# A nanobody interface with NTF2-related export protein

The target was an NTF2-related export protein from the insect group Neoptera.

Target sequence: MIGKEQLKDKIRDACNTAEEFTKLYYESMDRSRHQLSRHYMDTALLVWNGTGSVGKDQIQKFLEALPTSQHTVNSLDAQPVMEEAVSGQFTLLIQAAGSVHFGSGETKPFQQTFLITAQVLAQGIKWKIVSDCYRLQEPIES

Starting nanobody (VHH): QVQLVETGGGLVQPGGSLRLSCTASGFEVSRYTMTWYRQAPGKQRELVAVIFLVGDPTNYTDSVRGRFTISRDNTKNMVYLQMNSLKPEDTAVYYCNVYKSGSWGQGTQVTVSS

Predicted starting complex, target first:
Amino acid sequence: MIGKEQLKDKIRDACNTAEEFTKLYYESMDRSRHQLSRHYMDTALLVWNGTGSVGKDQIQKFLEALPTSQHTVNSLDAQPVMEEAVSGQFTLLIQAAGSVHFGSGETKPFQQTFLITAQVLAQGIKWKIVSDCYRLQEPIES
Amino acid sequence: QVQLVETGGGLVQPGGSLRLSCTASGFEVSRYTMTWYRQAPGKQRELVAVIFLVGDPTNYTDSVRGRFTISRDNTKNMVYLQMNSLKPEDTAVYYCNVYKSGSWGQGTQVTVSS
């Protein structure tokens, strides 16, 4: 019989990682946006409400142009994914959802999906974004 | 009682190889992200290698990538660090641990000197 507790432990570890990562990410996005690119791989892809940016410099430029934000994460899911990169890379899929307001605007629901990979540094494991998809909950324009 | 016992250290010439072993008791290494750290005299303990839970993927700091290999044997409850192409800057006490644990074993001394 396959152990249910062993599977639960593995999923819980991914979710704990996701909690730590998203706390740091949204703190950067909301309060230290000039440092936000440090969360991204050099070759990362962002799609923000359908607008794409490739590479951490273009991603930083795009996100810095957005008004000041305040995110509240209400739900967070994570799972490991199959990794096609070289041996030693560990990748998580993270789905975050909650509410946000930009500037003095009204609060709206948002969803964000990350693929993050682990970098091993002397100080510890640092998670970097490979792919990022952000959706502000608004009617899709026809 | 949770214990980690590191063995396999020693004196080796530059370019040599060494395999470290970590015997765990009181918990199962298969249920945790396991790591190797090292601490040189007068320096902070630093992470060098990680083996993750799902699928046993591994990763390394740049200073050891391509030279060191972490692995584990869940049936023996052991973690290994194969160290090849050793350099004098690899001289340190090596520790295995659960990632983010604050409890450390005695470690095993690795000395790379001609």

Residues are numbered sequentially along each chain, not by an antibody scheme. The site on the target combined a polar helix, running through Q6 to E20, with a largely hydrophobic patch of strands and loops that included F90, A118, V120 and I125. Target E83 lay beside the patch.

All structures and outcomes were computed rather than measured, so each binding effect is a prediction. Every variant was made by mutating the running best nanobody and was compared with it.

## CDR2 and the hydrophobic patch

The first variant combined V50F, F52Y and L53D in CDR2. Binder V50 had rested against target V120 and I125, F52 against target F90, A118 and I125, and L53 against target K10 and D13. Taken together, the mutations appeared to disfavor predicted binding strongly. No reliable pose emerged, and the starting design was kept. Crowding of the patch or repulsion from target D13 may have contributed.

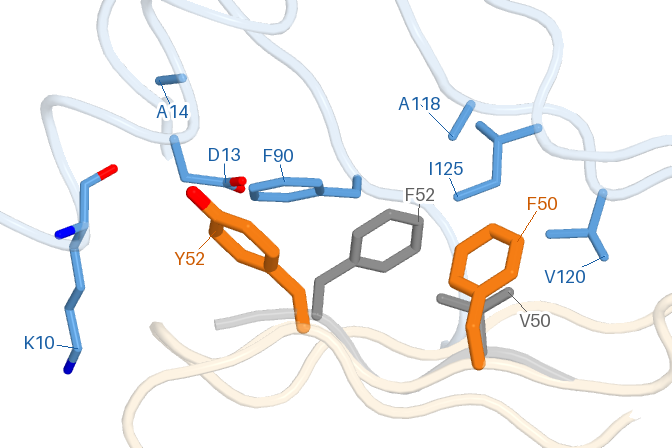
Binder F52Y and V50F are laid onto the earlier pose near target F90, V120 and I125, with old side chains gray, new ones orange and target residues blue. These views use one predicted model apiece and draw its polar contacts as dashes; the description keeps to bonds found in a majority of the models.

R31T, V50I and F52W altered the same two patch contacts and replaced a CDR1 arginine that formed a salt bridge with target D9. With these mutations, predicted binding went down sharply. The complex could not be modelled confidently, so the loss of charge and the added bulk both remained possible causes.

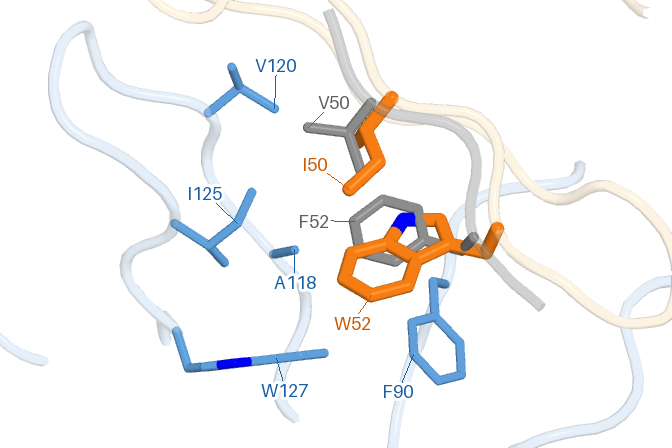
Binder F52W and V50I are shown with target F90, A118, V120 and I125.

R31Y, V54L and Y99P changed that arginine, a valine touching target K10, P80 and F90, and a CDR3 tyrosine that lay against target I125 and hydrogen-bonded to its backbone. Under this variant, interaction was predicted to be heavily disfavored, with no dependable pose. Proline could not supply the tyrosine's hydroxyl and may also have distorted CDR3.

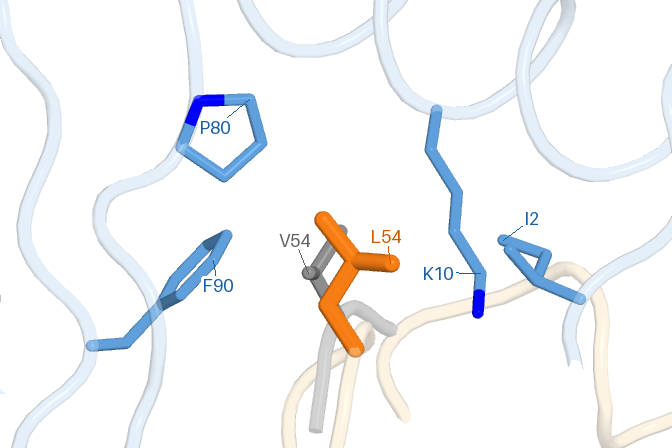
Binder V54L is shown with target K10, P80 and F90.

## The helix face and the strand edge

R31L, L53I and N59D replaced the salt-bridge partner of target D9, the leucine on the helix, and an asparagine that touched target V120 and hydrogen-bonded to the backbone of target A118. As a set, they appeared roughly neutral for predicted binding and were not kept. Binder L31 met target Q6 and K10, I53 met target K10 and F90, and D59 retained only target V120. New packing may have offset the lost polar bonds.

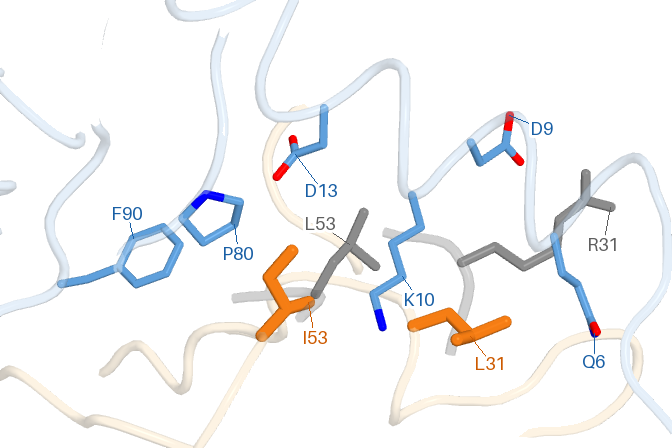
Binder L53I and R31L are shown with target Q6, D9, K10 and F90.

F52L, N59R and Y99W changed the ring on the patch and the residues bonded to the target backbone at A118 and I125. When they were made, computed binding fell steeply. No trustworthy pose remained to explain why, although a smaller residue at 52 and larger ones at 59 and 99 could have spoiled the fit.

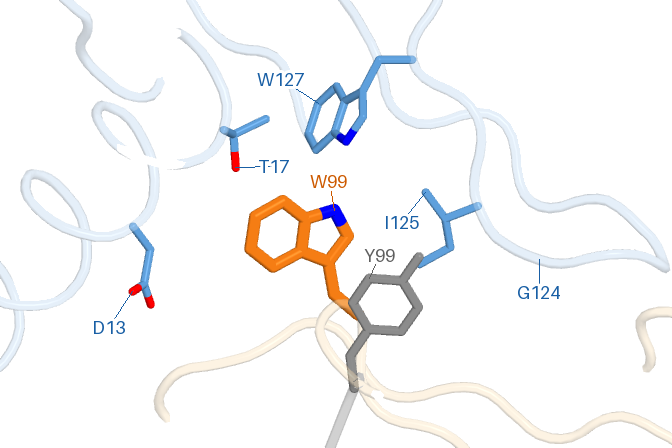
Binder Y99W is shown with target T17, I125 and W127.

E28S changed a CDR1 residue with no persistent target contact, while N59Q lengthened the amide bonded to target A118. Interaction was predicted to be essentially unaffected, and the starting design stayed. Binder S28 also made no steady contact, and Q59 touched target V120 without the hydrogen bond, suggesting that this bond was dispensable.

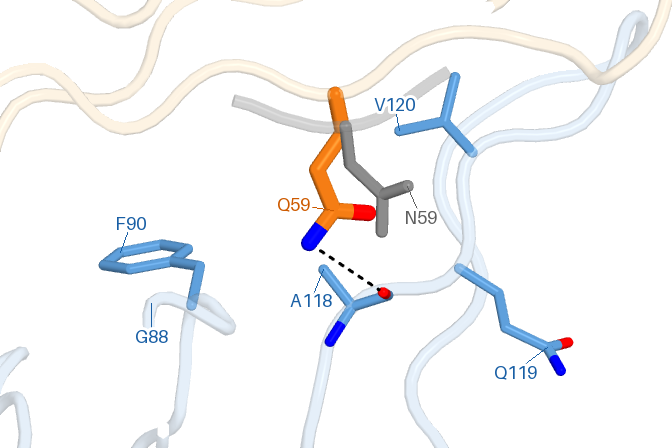
Binder N59Q is shown with target A118, Q119 and V120.

E28Y, F52G and L53M changed the same noncontacting position, the ring on the patch and the leucine beside target K10 and D13. Together they appeared to disfavor modelled binding. Binder Y28 found no steady partner, and G52 only grazed target F90. M53 lay along target D9, K10 and D13, with a backbone hydrogen bond to that lysine, and binder V50 reached target F90. These gains probably could not replace the missing ring.

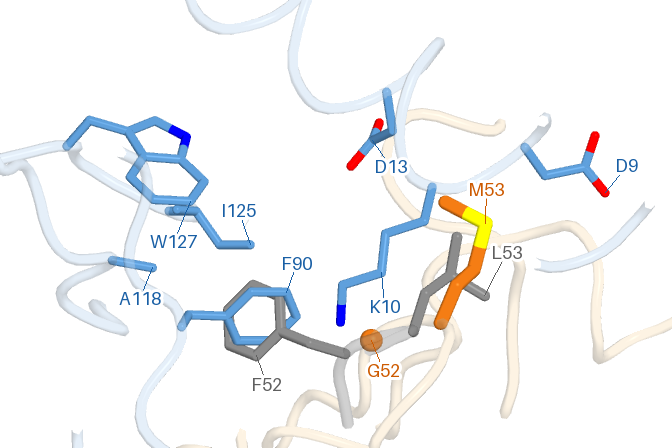
Binder L53M and F52G are shown with target K10, D13, F90 and I125.

## The rim of the patch

P57K and N59D replaced a CDR2 proline resting on target F90 and the asparagine bonded to target A118. With this pair, predicted binding went up, and the variant became the running best. Binder K57 lay against target E83, while D59 kept the contact with target V120. A positive side chain near the glutamate was a plausible reason, though neither mutation was tested alone.

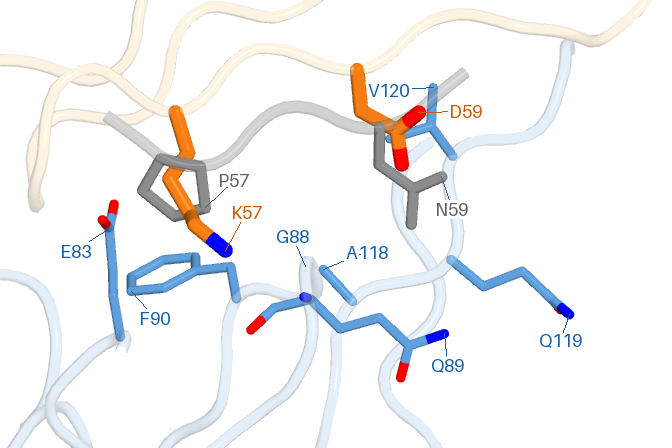
Binder P57K and N59D are shown with target E83, F90 and V120.

T33L enlarged a CDR1 residue that only brushed target D13, and D59N restored the asparagine beside target V120. Under this variant, interaction was expected to be strongly disfavored, and no convincing pose was found. Because asparagine had been accommodated in the starting design, suspicion fell on the leucine, without proof.

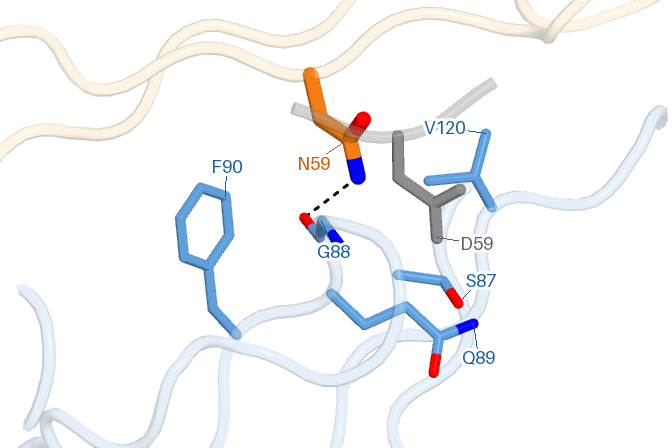
Binder D59N is shown with target Q89, F90 and V120.

F52W, V54D and D59S changed the ring on the patch, the valine against target K10, P80 and F90, and the aspartate on target V120. Taken together, they appeared to favor predicted binding, and all were carried into the running best. Binder W52 and S59 kept their predecessors' partners, while D54 formed a salt bridge with target K10 despite lying near the like charge of target E83.

Elsewhere, binder Y32 met target R12, L53 exchanged its contact with target D13 for a backbone hydrogen bond to target Q6, and Y99 moved its hydrogen bond to target W127. The charge pair and broader ring may both have helped. Tryptophan's fit here suggested that its earlier poor showing had depended on the surrounding residues.

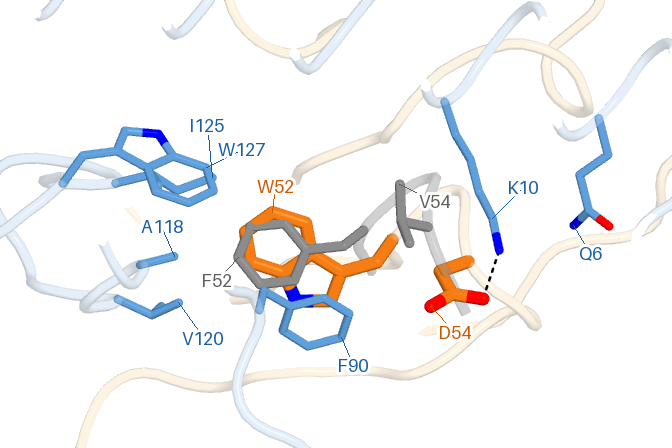
Binder F52W and V54D are shown with target K10, F90, A118 and I125.

## The three loops along the helix

Y32Q, L53F and Y99F altered the tyrosine on target R12, the leucine at target Q6, D9 and K10, and the tyrosine bonded to target W127. With them, modelled binding dropped sharply. Binder Q32 made no steady contact, F53 packed along the helix without the backbone bond, and F99 retained only target I125. Binder R31 and L47 also lost contacts, though D54 and K57 gained some. Losing the hydrogen bonds and the packing on target R12 probably outweighed those gains.

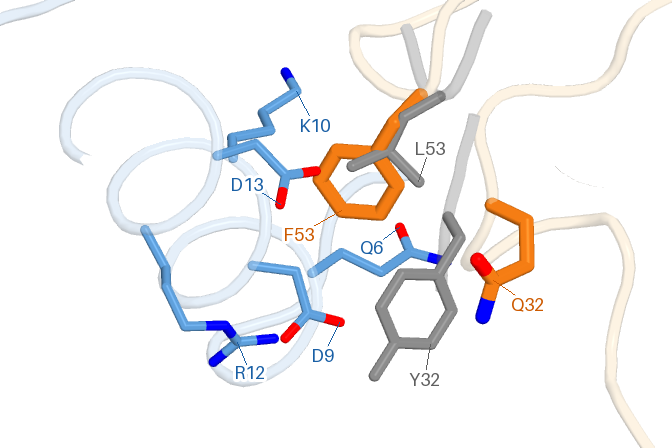
Binder L53F and Y32Q are shown with target Q6, D9, K10 and R12.

L53T, S59I and Y99L replaced the same leucine, the serine on target V120 and the tyrosine at target I125 and W127. Interaction was predicted to be greatly disfavored, and the nanobody could not be placed reliably. Removing both ring and hydroxyl at binder position 99 was one possible cause.

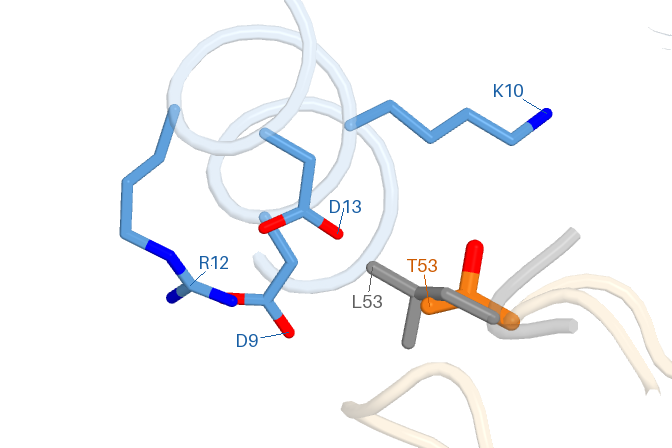
Binder L53T is shown with target D9, K10, R12 and D13.

L53P and D54T changed the leucine on the helix and the aspartate paired with target K10. As a pair, they appeared to weaken predicted binding severely. Binder P53 only skimmed target K10 and D13, T54 touched target K10 and F90, and K57 lost a salt bridge that it made with target E83 in the running best. Poorer helix packing and the loss of charge pairing were likely reasons.

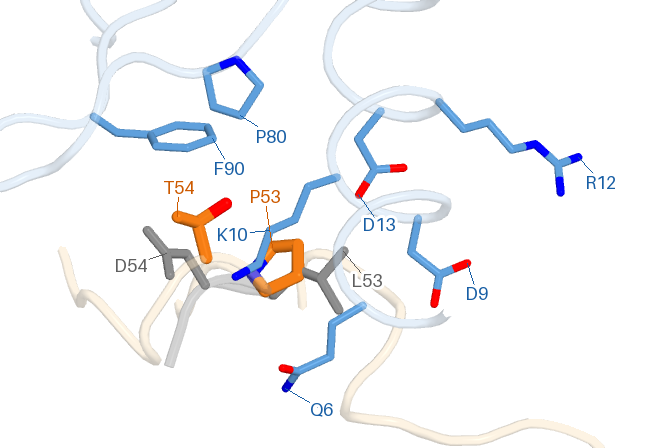
Binder D54T and L53P are shown with target K10, D13 and F90.

Y32L and K100N replaced the tyrosine on target R12 and a CDR3 lysine that hydrogen-bonded to target T17 and formed a salt bridge with target E20. When both were made, computed binding went down. Binder L32 had no lasting contact, N100 scarcely reached target E20, and L53 lost its bond to target Q6. A new salt bridge from binder R31 to target E5 apparently did not compensate.

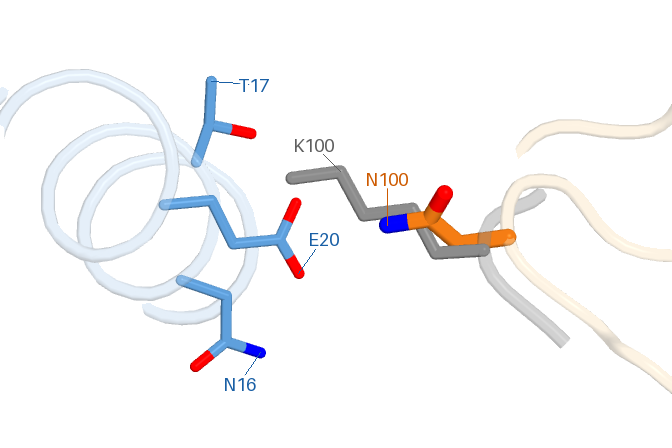
Binder K100N is shown with target N16, T17 and E20.

## CDR2 between target K10 and V120

D54Q, S59W and Y99I changed the partner of target K10, the serine on target V120 and the tyrosine at target I125 and W127. Under this variant, interaction was predicted to be far less favorable. Without a credible pose, the effects of lost charge, added bulk and a missing tyrosine could not be separated.

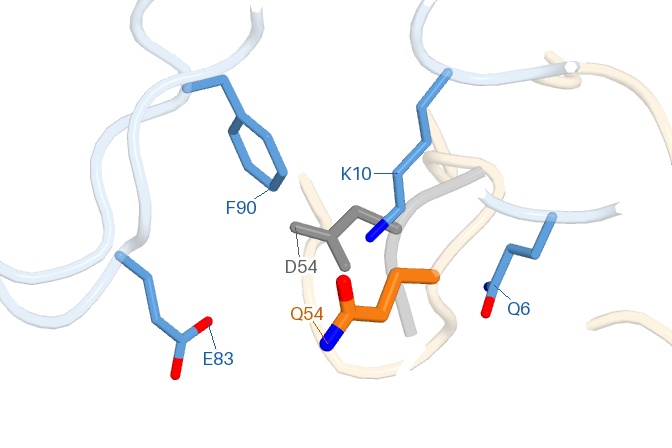
Binder D54Q is laid onto the earlier pose near target K10, E83 and F90.

D54V, K57R and S59N replaced the residues paired with target K10 and E83 and the serine on target V120. Together they appeared to disfavor predicted binding strongly. Binder V54 regained its original contacts, and N59 touched target V120. R57 hydrogen-bonded to the backbone of target V81 and Q89 but met target E83 without a salt bridge. Binder Y32, L47 and L53 each lost a contact. The new interactions seemed a poor exchange for the charge pairs.

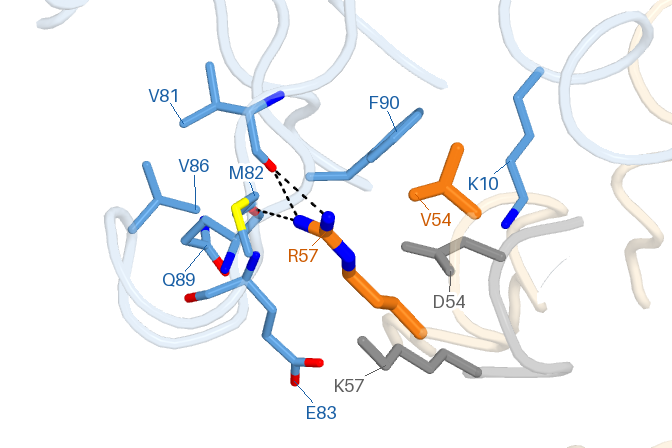
Binder K57R and D54V are shown with target K10, V81, E83 and Q89.

## The whole interface

The best design overall carried F52W, V54D, P57K and N59S relative to the start. Its predicted binding was far better, and its interface was modelled with moderate confidence.

Final nanobody: QVQLVETGGGLVQPGGSLRLSCTASGFEVSRYTMTWYRQAPGKQRELVAVIWLDGDKTSYTDSVRGRFTISRDNTKNMVYLQMNSLKPEDTAVYYCNVYKSGSWGQGTQVTVSS

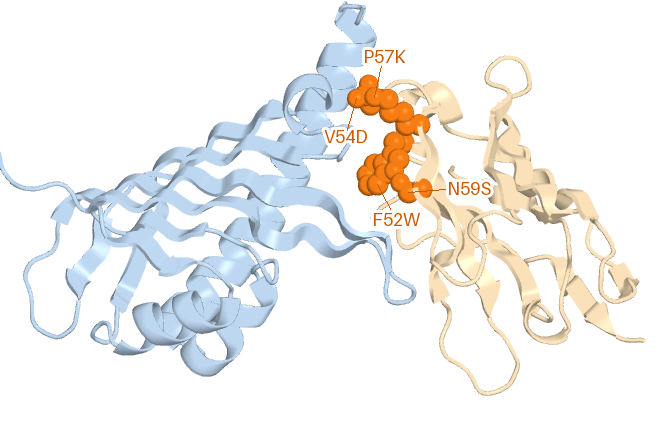
The final complex is shown with the target pale blue, the binder pale orange and the side chains that differ from the start as orange spheres.

The predictions favored a hydrophobic center bordered by complementary charges. An aromatic residue at binder position 52 covered target F90, A118 and I125, while binder V50 and framework residues L47 and T61 packed around target V120. At the border, binder D54, K57 and K100 paired with target K10, E83 and E20, respectively. The salt bridge from binder R31 to target D9 seemed more replaceable. The favored binder also kept tyrosines at 32 and 99, an aliphatic side chain at 53 and a small polar one at 59.

The predictions argued against removing the binder's ring at 52, replacing either tyrosine, neutralizing D54 or K100, or putting bulky residues at 33, 50 or 59. Because every variant combined mutations, each of these preferences remained an inference.